User: The target is a bacterial DUF4186 domain-containing protein: MANTRDEQNGQDEQRWIAETLERLSHSKFRARFVLSDKDRAYARAKGKTVINRHAHEMLRDRVGAAEPKNDGKQTPWRGHPVFTAQHATATCCRGCIEKWHHIVQGRELSDEEVNRLADLVMAWIERDLTHHPVQ
The starting antibody Fv, with heavy (HC) and light (LC) chains each numbered sequentially, is: VH: QITLKESGPTLVKPTQTLTLTCTVSGFKETFPENNWIRQPPGKALEWLGVIVDDDFKSYNAAFMSRLTITKDNSKNQVVLTMNNMDPVDTATYYCAREGDGDGEFHWGYWGQGTLVTVSS VL: DIQMTQSPSSLSASVGDRVTITCKASQDIGYAGAWYQQKPGKAPKLLIYDADTRQTGVPDRFSGSGYGTDFTFTISSLQPEDIATYFCQQHMFMPLTFGQGTKLEIK

Computed backbone of the complex, before any changes:
Amino acid sequence: MANTRDEQNGQDEQRWIAETLERLSHSKFRARFVLSDKDRAYARAKGKTVINRHAHEMLRDRVGAAEPKNDGKQTPWRGHPVFTAQHATATCCRGCIEKWHHIVQGRELSDEEVNRLADLVMAWIERDLTHHPVQ
Amino acid sequence: QITLKESGPTLVKPTQTLTLTCTVSGFKETFPENNWIRQPPGKALEWLGVIVDDDFKSYNAAFMSRLTITKDNSKNQVVLTMNNMDPVDTATYYCAREGDGDGEFHWGYWGQGTLVTVSS
Amino acid sequence: DIQMTQSPSSLSASVGDRVTITCKASQDIGYAGAWYQQKPGKAPKLLIYDADTRQTGVPDRFSGSGYGTDFTFTISSLQPEDIATYFCQQHMFMPLTFGQGTKLEIK
């Protein structure tokens, strides 16, 4: 019945991820993205821990600043599983992050905010890999 | 069966506004995405911008101050508006779309193009 | 903006020859290079994307390779219908950008 604070936080985050992916599924633009075969092979070869680190680095480096260069619109469209996932989850620029995830522009993303967005990105990647098993 | 066709004027005077229409047919569902790309005579292709549903637009910064792309789903049309035309804007204008399942901004479907000449 | 610099700007070859065109990106674009064929008065036709993936319906004499900044397009055995201008394109960053083209002629 009563959960520990850590168990409740984990359940709340998983619920937020599921709800967010559902909202994104109603956007034809966001729902159209899939990983390339090259990106799937790369993600499988590197493993979850490495791809998760890349997700954190790319979010901090490209969109994390209070006023990122070109509003963070420098997120590449192809070339890494995290890039595609950022576009699919609307974590590719600060305008998108504000619209879809309700994190205001104009201030640096907190570590907690970067972690939440990275977890969403990773969840999207893992779902794509699950839906496209190795043949 | 997917086809794209550009229509609009072929001659425009300097300072006037160009309006081109891309009509799309052959999709089972509504298509979400269209690009405008132009090619000045003898020169490289230039990507102008993209519209995807009502959710997303992106314009090449070199043109964004005078460029608008809009969409009319009831007519399956995408409209390019470019203000303040200049003779250097003389080009063949194409609408283009990604192939199904690609999602990554390389274009398998192109209209035949329409040459727009800008001269006094 | 990413510049795509093609080499050579023009080339003549005989039917049956192997033809190679190169493209250099001004920044690392990973595998995100594409190649188009354009015949006079026609729209471009996509041949290759993601460096080496052939578009559906494209003959297997057309191939591509590359990663990072250096990309190669090859016609393994030139046919008369391959007279065209060929363009590379990067599809990693907006604005999307194209090479200036390579005009291919038959001797």
């Amino acid at each position: 019945m009563a959960n520990t604070r850590d168990e409740q936080n984990g359940q709340d985050e998983q619920r937020w991820i599921a709800e967010t992916l559902e909202r994104l599924s109603h956007s034809k633009f966001r729902a159209r993205f899939v990983l390339s075969d090259k990106d799937r092979a790369y993600a499988r070869a590197k493993g979850k821990t490495v791809i998760n680190r890349h997700a954190h680095e790319m979010l901090r480096d490209r969109v994390g600043a209070a006023e990122p260069k070109n509003d963070g619109k420098q997120t590449p469209w192809r070339g890494h599983p995290v890039f595609t996932a950022q576009h699919a989850t609307a974590t590719c620029c600060r305008g998108c992050i504000e619209k879809w995830h309700h994190i205001v522009q104009g201030r640096e993303l907190s570590d907690e905010e970067v972690n939440r967005l990275a977890d969403l990105v990773m969840a999207w990647i893992e779902r794509d890999l699950t839906h496209h098993p190795v043949q | 069966q997917i086809t794209l066709k550009e229509s609009g004027p072929t001659l425009v005077k300097p300072t006037q506004t160009l309006t081109l229409t891309c009509t799309v047919s052959g999709f089972k569902e509504t298509f979400p995405e269209n690009n405008w790309i132009r090619q000045p005579p003898g020169k490289a292709l230039e990507w102008l911008g993209v519209i995807v549903d009502d959710d997303f637009k992106s314009y090449n910064a070199a043109f964004m101050s005078r460029l608008t792309i809009t969409k009319d789903n009831s007519k399956n049309q995408v409209v390019l508006t470019m203000n303040n035309m200049d003779p250097v804007d003389t080009a063949t204008y194409y609408c283009a779309r990604e192939g199904d399942g690609d999602g990554e901004f390389h274009w398998g479907y192109w209209g035949q193009g329409t040459l727009v000449t800008v001269s006094s | 903006d990413i510049q795509m610099t093609q080499s050579p700007s023009s080339l003549s070859a005989s039917v049956g020859d192997r033809v190679t065109i190169t493209c250099k990106a001004s920044q690392d674009i990973g595998y995100a290079g594409a190649w188009y064929q354009q015949k006079p008065g026609k729209a471009p036709k996509l041949l290759i994307y993601d460096a080496d993936t052939r578009q559906t319906g494209v003959p297997d004499r057309f191939s591509g390779s590359g990663y990072g900044t250096d990309f190669t397009f090859t016609i393994s055995s030139l046919q008369p219908e391959d007279i065209a201008t060929y363009f590379c394109q990067q599809h990693m960053f907006m604005p999307l950008t194209f090479g200036q083209g390579t005009k291919l002629e038959i001797k």

Model: All structures and binding effects here are computed predictions, not measurements.

User: How does HC E98D/E104D with LC Y31F change affinity?

Model: It lowers predicted affinity, so the starting design remains the incumbent. Both shortened acids keep their salt bridges, to target Arg32 and Arg78. LC Phe31, however, lacks the tyrosine hydroxyl and loses hydrogen bonds to target Ser36 and Asp39, a plausible cause that this design cannot isolate.

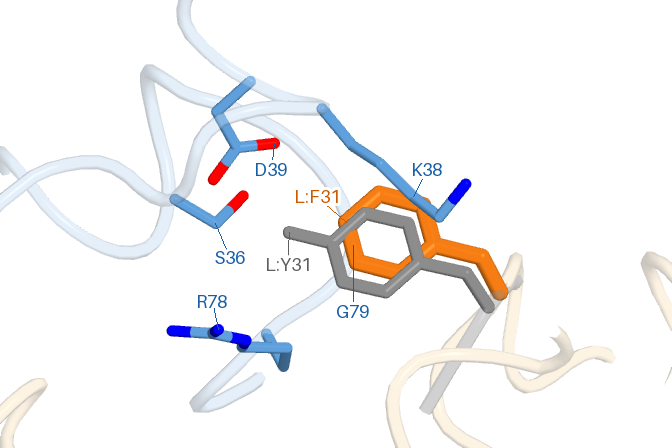
LC Y31F, old side chain gray and new orange, with target Ser36, Lys38, Asp39, Arg78 and Gly79 in blue. The close-ups each come from a single predicted structure, whose polar contacts are dashed; a bond that most other predictions lack is treated as absent in the text.

User: Does HC D53E/D55T with LC Y31W give the target a stronger partner than the incumbent?

Model: No, a far weaker one is predicted, with no reliable pose. In the incumbent, HC Asp53 lies against target Lys28, HC Asp55 hydrogen-bonds to target Ser27, and LC Tyr31 to target Ser36 and Asp39. Bulkier tryptophan may fit poorly there, but any substitution could be responsible.

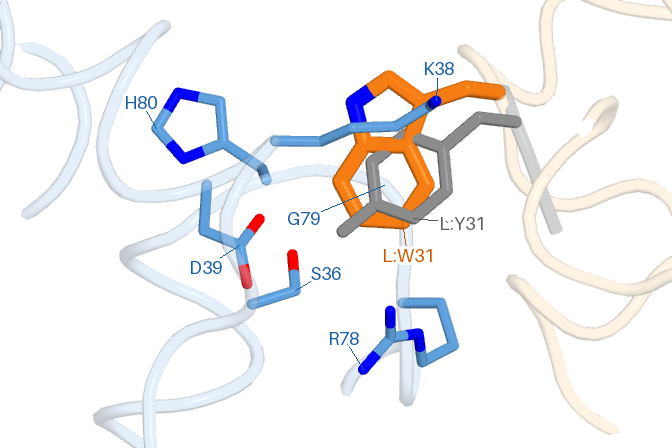
LC Y31W with target Ser36, Lys38, Asp39 and Arg78.

User: Say whether HC G103T with LC A32D/D50E hurts or helps binding.

Model: It hurts predicted binding badly. Beforehand, HC Gly103 grazes target Arg32 and Phe33, while LC Ala32 rests against target Arg78 and LC Asp50 salt-bridges it. The variant cannot be placed confidently, so its contacts offer no explanation.

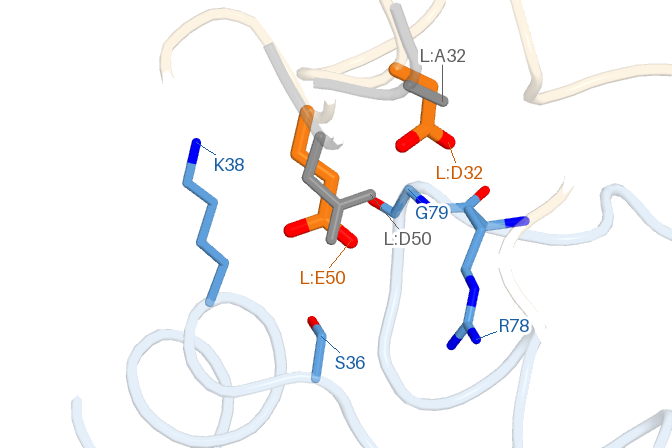
LC A32D/D50E with target Ser36, Lys38, Arg78 and Gly79.

User: Should the design with HC F56I and LC M92Y/F93D bind worse than the incumbent?

Model: Yes, it is expected to bind far worse, and its pose is uncertain. Originally, HC Phe56 covers target Phe29 and Trp77, and LC Met92 and Phe93 meet target Pro76. Losing two rings from this nonpolar surface may be costly, though the three effects cannot be separated.

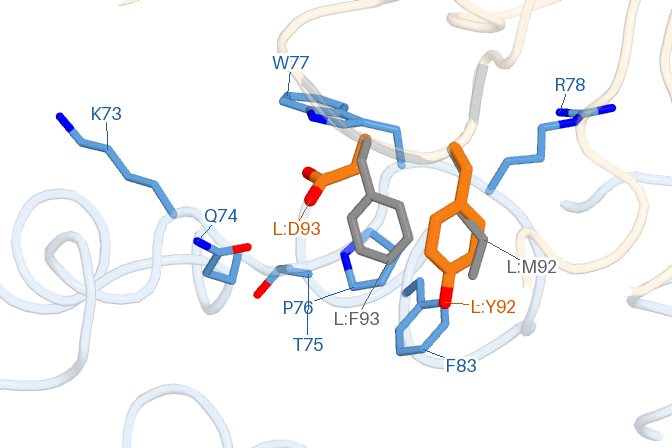
LC M92Y/F93D, overlaid on the earlier pose, with target Pro76, Trp77 and Phe83.

User: What does HC E104I do to affinity?

Model: It raises predicted affinity, and this design becomes the incumbent. HC Glu104 salt-bridges target Arg78, whereas isoleucine settles against target Phe33 and Trp77. Nonpolar contact with these rings apparently outweighs both that bridge and a lost backbone hydrogen bond between LC Asp50 and target Lys38.

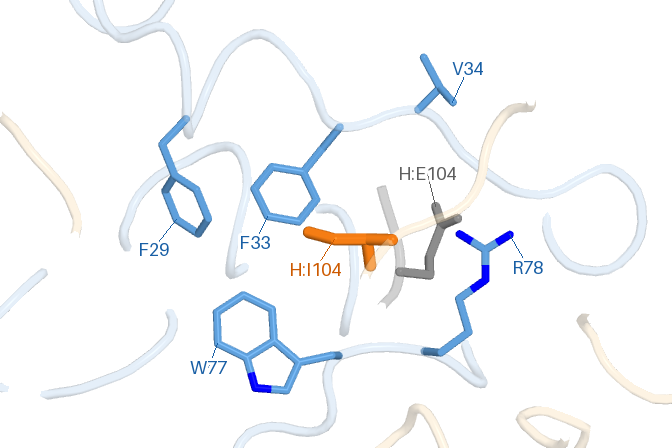
HC E104I with target Phe33, Trp77 and Arg78.

User: Does HC E33D/G103L with LC G30S make a stronger partner?

Model: Yes, a stronger one is predicted, and all three carry forward. HC Leu103 nestles against target Phe29, Arg32 and Phe33, where glycine offers no side chain. LC Ser30 adds a hydrogen bond to target Gly79's backbone. These gains may offset HC residue 33 losing its salt bridge to target Arg32. Meanwhile, HC Ile104 trades target Phe33 for Arg78.

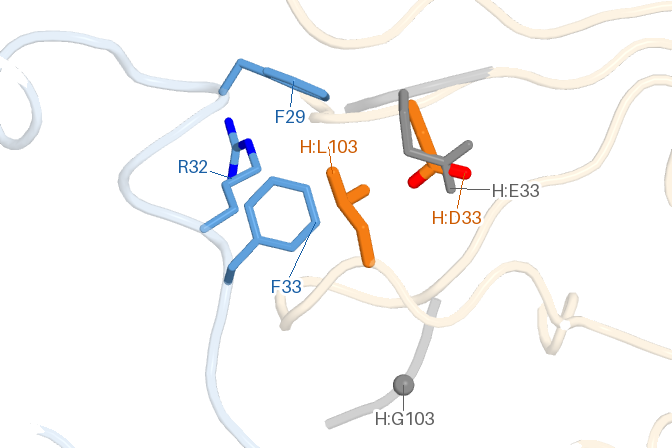
HC E33D/G103L, the old binder overlaid on the new pose, with target Phe29, Arg32 and Phe33.

User: Does HC P32R hurt or help?

Model: Neither, by prediction, so the incumbent stays. Both proline and arginine lie against target Arg32, and the added positive charge brings no evident net penalty.

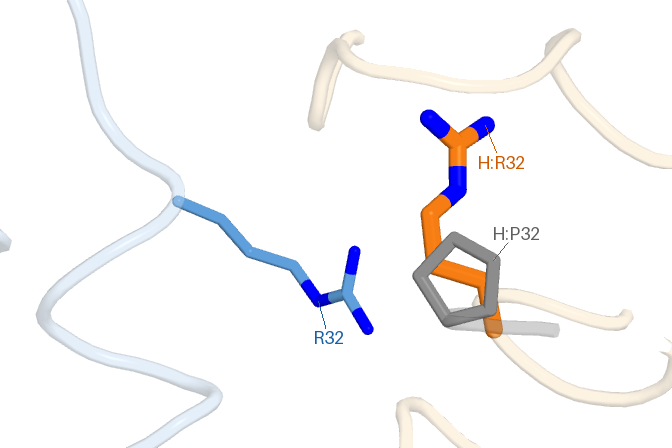
HC P32R with target Arg32.

User: Should the HC G101L design bind worse than the incumbent?

Model: No, modelled binding is about the same, and glycine stays. Either residue only brushes target Arg32, so the larger side chain seems to find nothing useful to cover.

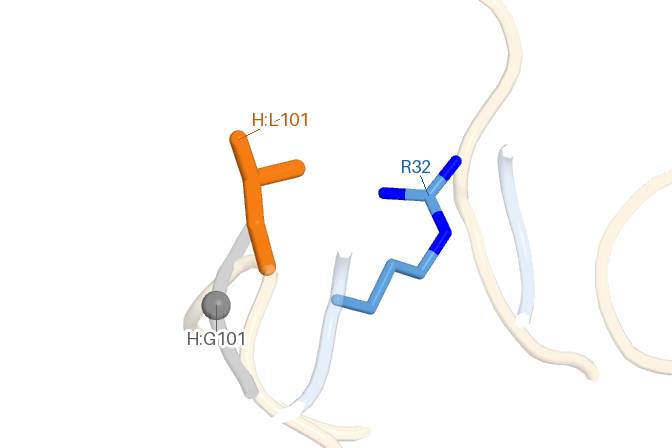
HC G101L with target Arg32.

User: How does HC D54E with LC H91Y/M92Y change affinity?

Model: Computed affinity rises, making this the incumbent. The substituted positions keep their partners: target Arg78 for LC Tyr91, target Pro76, Phe83 and the Trp77 backbone for LC Tyr92, and no steady one for HC Glu54. Elsewhere, target Arg32 swaps a salt bridge with HC Asp53 for one with HC Asp33 and gains a backbone hydrogen bond to HC Leu103, while LC Asp50 loses its bridge to target Arg78. The tyrosines may fill their sites better, but no substitution earns individual credit.

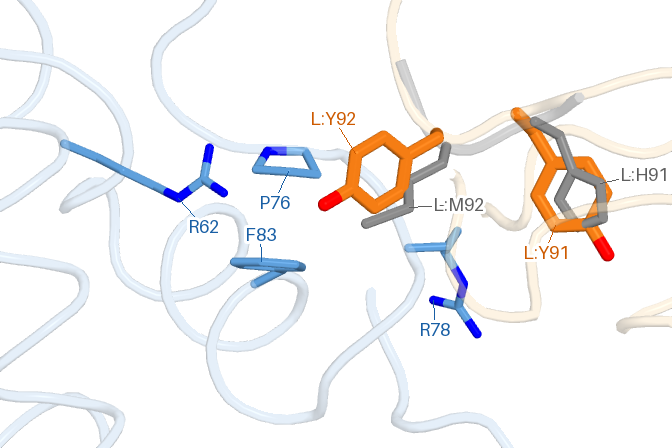
LC H91Y/M92Y with target Arg62, Pro76, Arg78 and Phe83.

User: Does HC D55Y with LC Y31T/F93L give the target a stronger partner?

Model: No, a much weaker one is predicted. HC Tyr55 loses the hydrogen bond to target Ser27, and short LC Thr31 loses those to target Ser36, Asp39 and Gly79. LC Leu93 keeps target Pro76 but exchanges Lys73 and Thr75 for Gln74. The polar losses plausibly contribute.

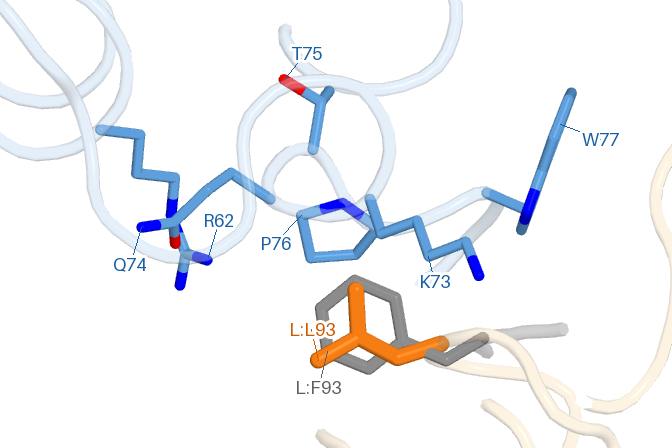
LC F93L with target Lys73, Gln74, Thr75 and Pro76.

User: Say whether HC T30D/F56I with LC F93S hurts or helps.

Model: It greatly hurts modelled binding. LC Ser93 gives up the ring's contacts with target Lys73, Thr75 and Pro76. HC Ile56 keeps target Phe29 but loses Trp77, and HC Asp30 makes no lasting contact. Reduced aromatic packing is a likely explanation.

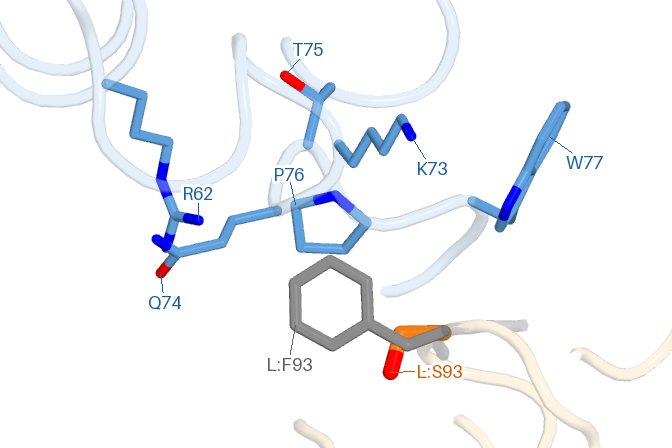
LC F93S with target Lys73, Thr75, Pro76 and Trp77.

User: Should HC T30D/F56I/F105G bind worse than the incumbent?

Model: Yes, it is predicted to bind worse. Replacing HC Phe56 and Phe105 strips two rings from target Trp77. HC Ile104 now contacts that tryptophan and HC Asp30 salt-bridges target Lys28, but these apparently do not compensate.

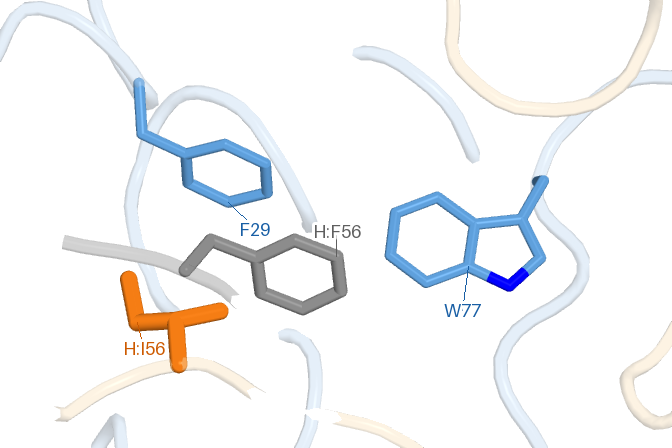
HC F56I with target Phe29 and Trp77.

User: How does HC T30I/I104L with LC Y31V affect affinity?

Model: Expected affinity falls. LC Val31 cannot supply tyrosine's side-chain hydrogen bonds and only skims target Lys38 and Arg78. HC Leu104 reaches target Phe33, but HC Leu103 loses that ring and target Phe29, while HC Ile30 finds no steady partner. Losses on either chain could matter.

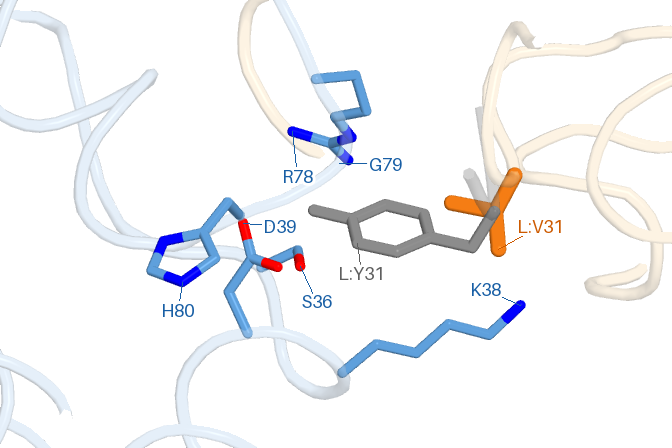
LC Y31V with target Ser36, Lys38, Asp39 and Arg78.

User: Is HC D33Q/F105Y with LC Y31N a stronger partner than the incumbent?

Model: No, it is computed to be far weaker. Neutral HC Gln33 forfeits the salt bridge to target Arg32, although HC Glu98 forms one. HC Tyr105 still meets target Trp77. LC Asn31 loses tyrosine's hydrogen bonds, suggesting that polarity without reach is insufficient there.

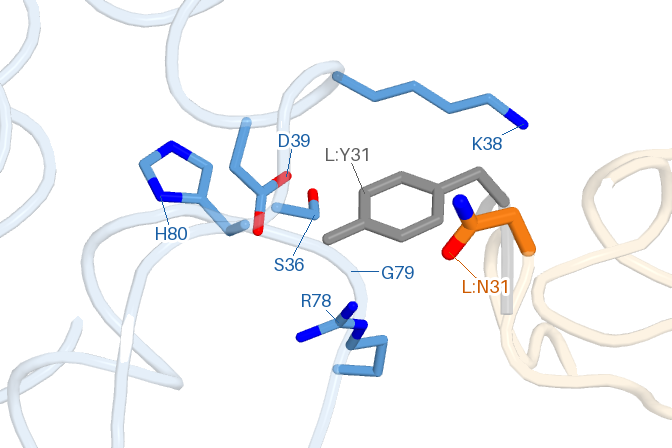
LC Y31N with target Ser36, Lys38, Asp39 and Gly79.

User: Say whether HC L103D hurts or helps.

Model: Neither: predicted binding is about equal, and the incumbent stays. Aspartate abandons leucine's contacts with target Phe29, Arg32 and Phe33 but salt-bridges target Arg78, while HC Glu98 pairs with target Arg32. Charge pairing seems able to replace nonpolar packing here.

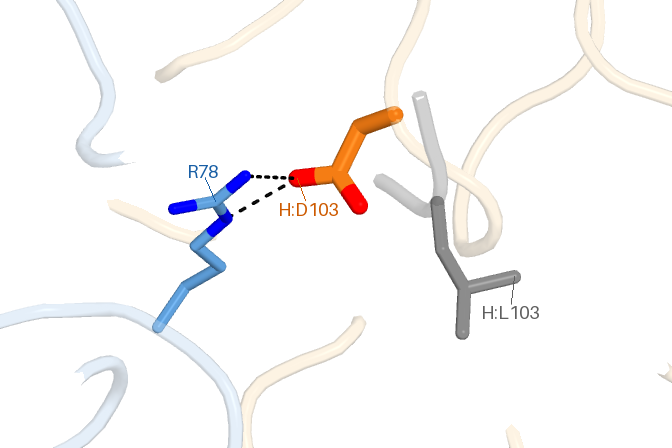
HC L103D, the old binder overlaid on the new pose, with target Arg78.

User: Which design is best overall?

Model: The one carrying HC E33D/D54E/G103L/E104I and LC G30S/H91Y/M92Y. It has a confidently modelled interface and is predicted to bind far better than the start: VH: QITLKESGPTLVKPTQTLTLTCTVSGFKETFPDNNWIRQPPGKALEWLGVIVDEDFKSYNAAFMSRLTITKDNSKNQVVLTMNNMDPVDTATYYCAREGDGDLIFHWGYWGQGTLVTVSS VL: DIQMTQSPSSLSASVGDRVTITCKASQDISYAGAWYQQKPGKAPKLLIYDADTRQTGVPDRFSGSGYGTDFTFTISSLQPEDIATYFCQQYYFMPLTFGQGTKLEIK

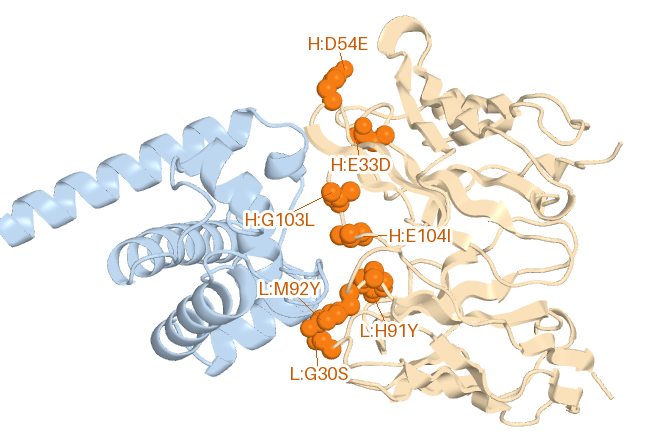
The final complex, target pale blue and binder pale orange, with side chains that differ from the start as orange spheres.

User: What does this target want from a binder?

Model: The predictions favor aromatic packing bordered by polar contacts. HC Phe56 and Phe105 meet target Trp77, LC Tyr92 and Phe93 cover target Pro76, and LC Tyr91 lies against target Arg78. LC Tyr31 supplies both reach and a hydroxyl for target Ser36 and Asp39, beside small, polar LC Ser30. Aspartates at HC 33, HC 55 and LC 52 pair with target Arg32, Ser27 and Lys38, respectively.

Isoleucine over glutamate at HC 104 is the only predicted gain traced to one substitution, while HC 103 accepts leucine or aspartate. Enlarging HC Pro32 or Gly101 shows no benefit. The predictions disfavor replacing LC Tyr31, LC Phe93 or HC Phe56: every design doing so fares worse, although each also carries other substitutions.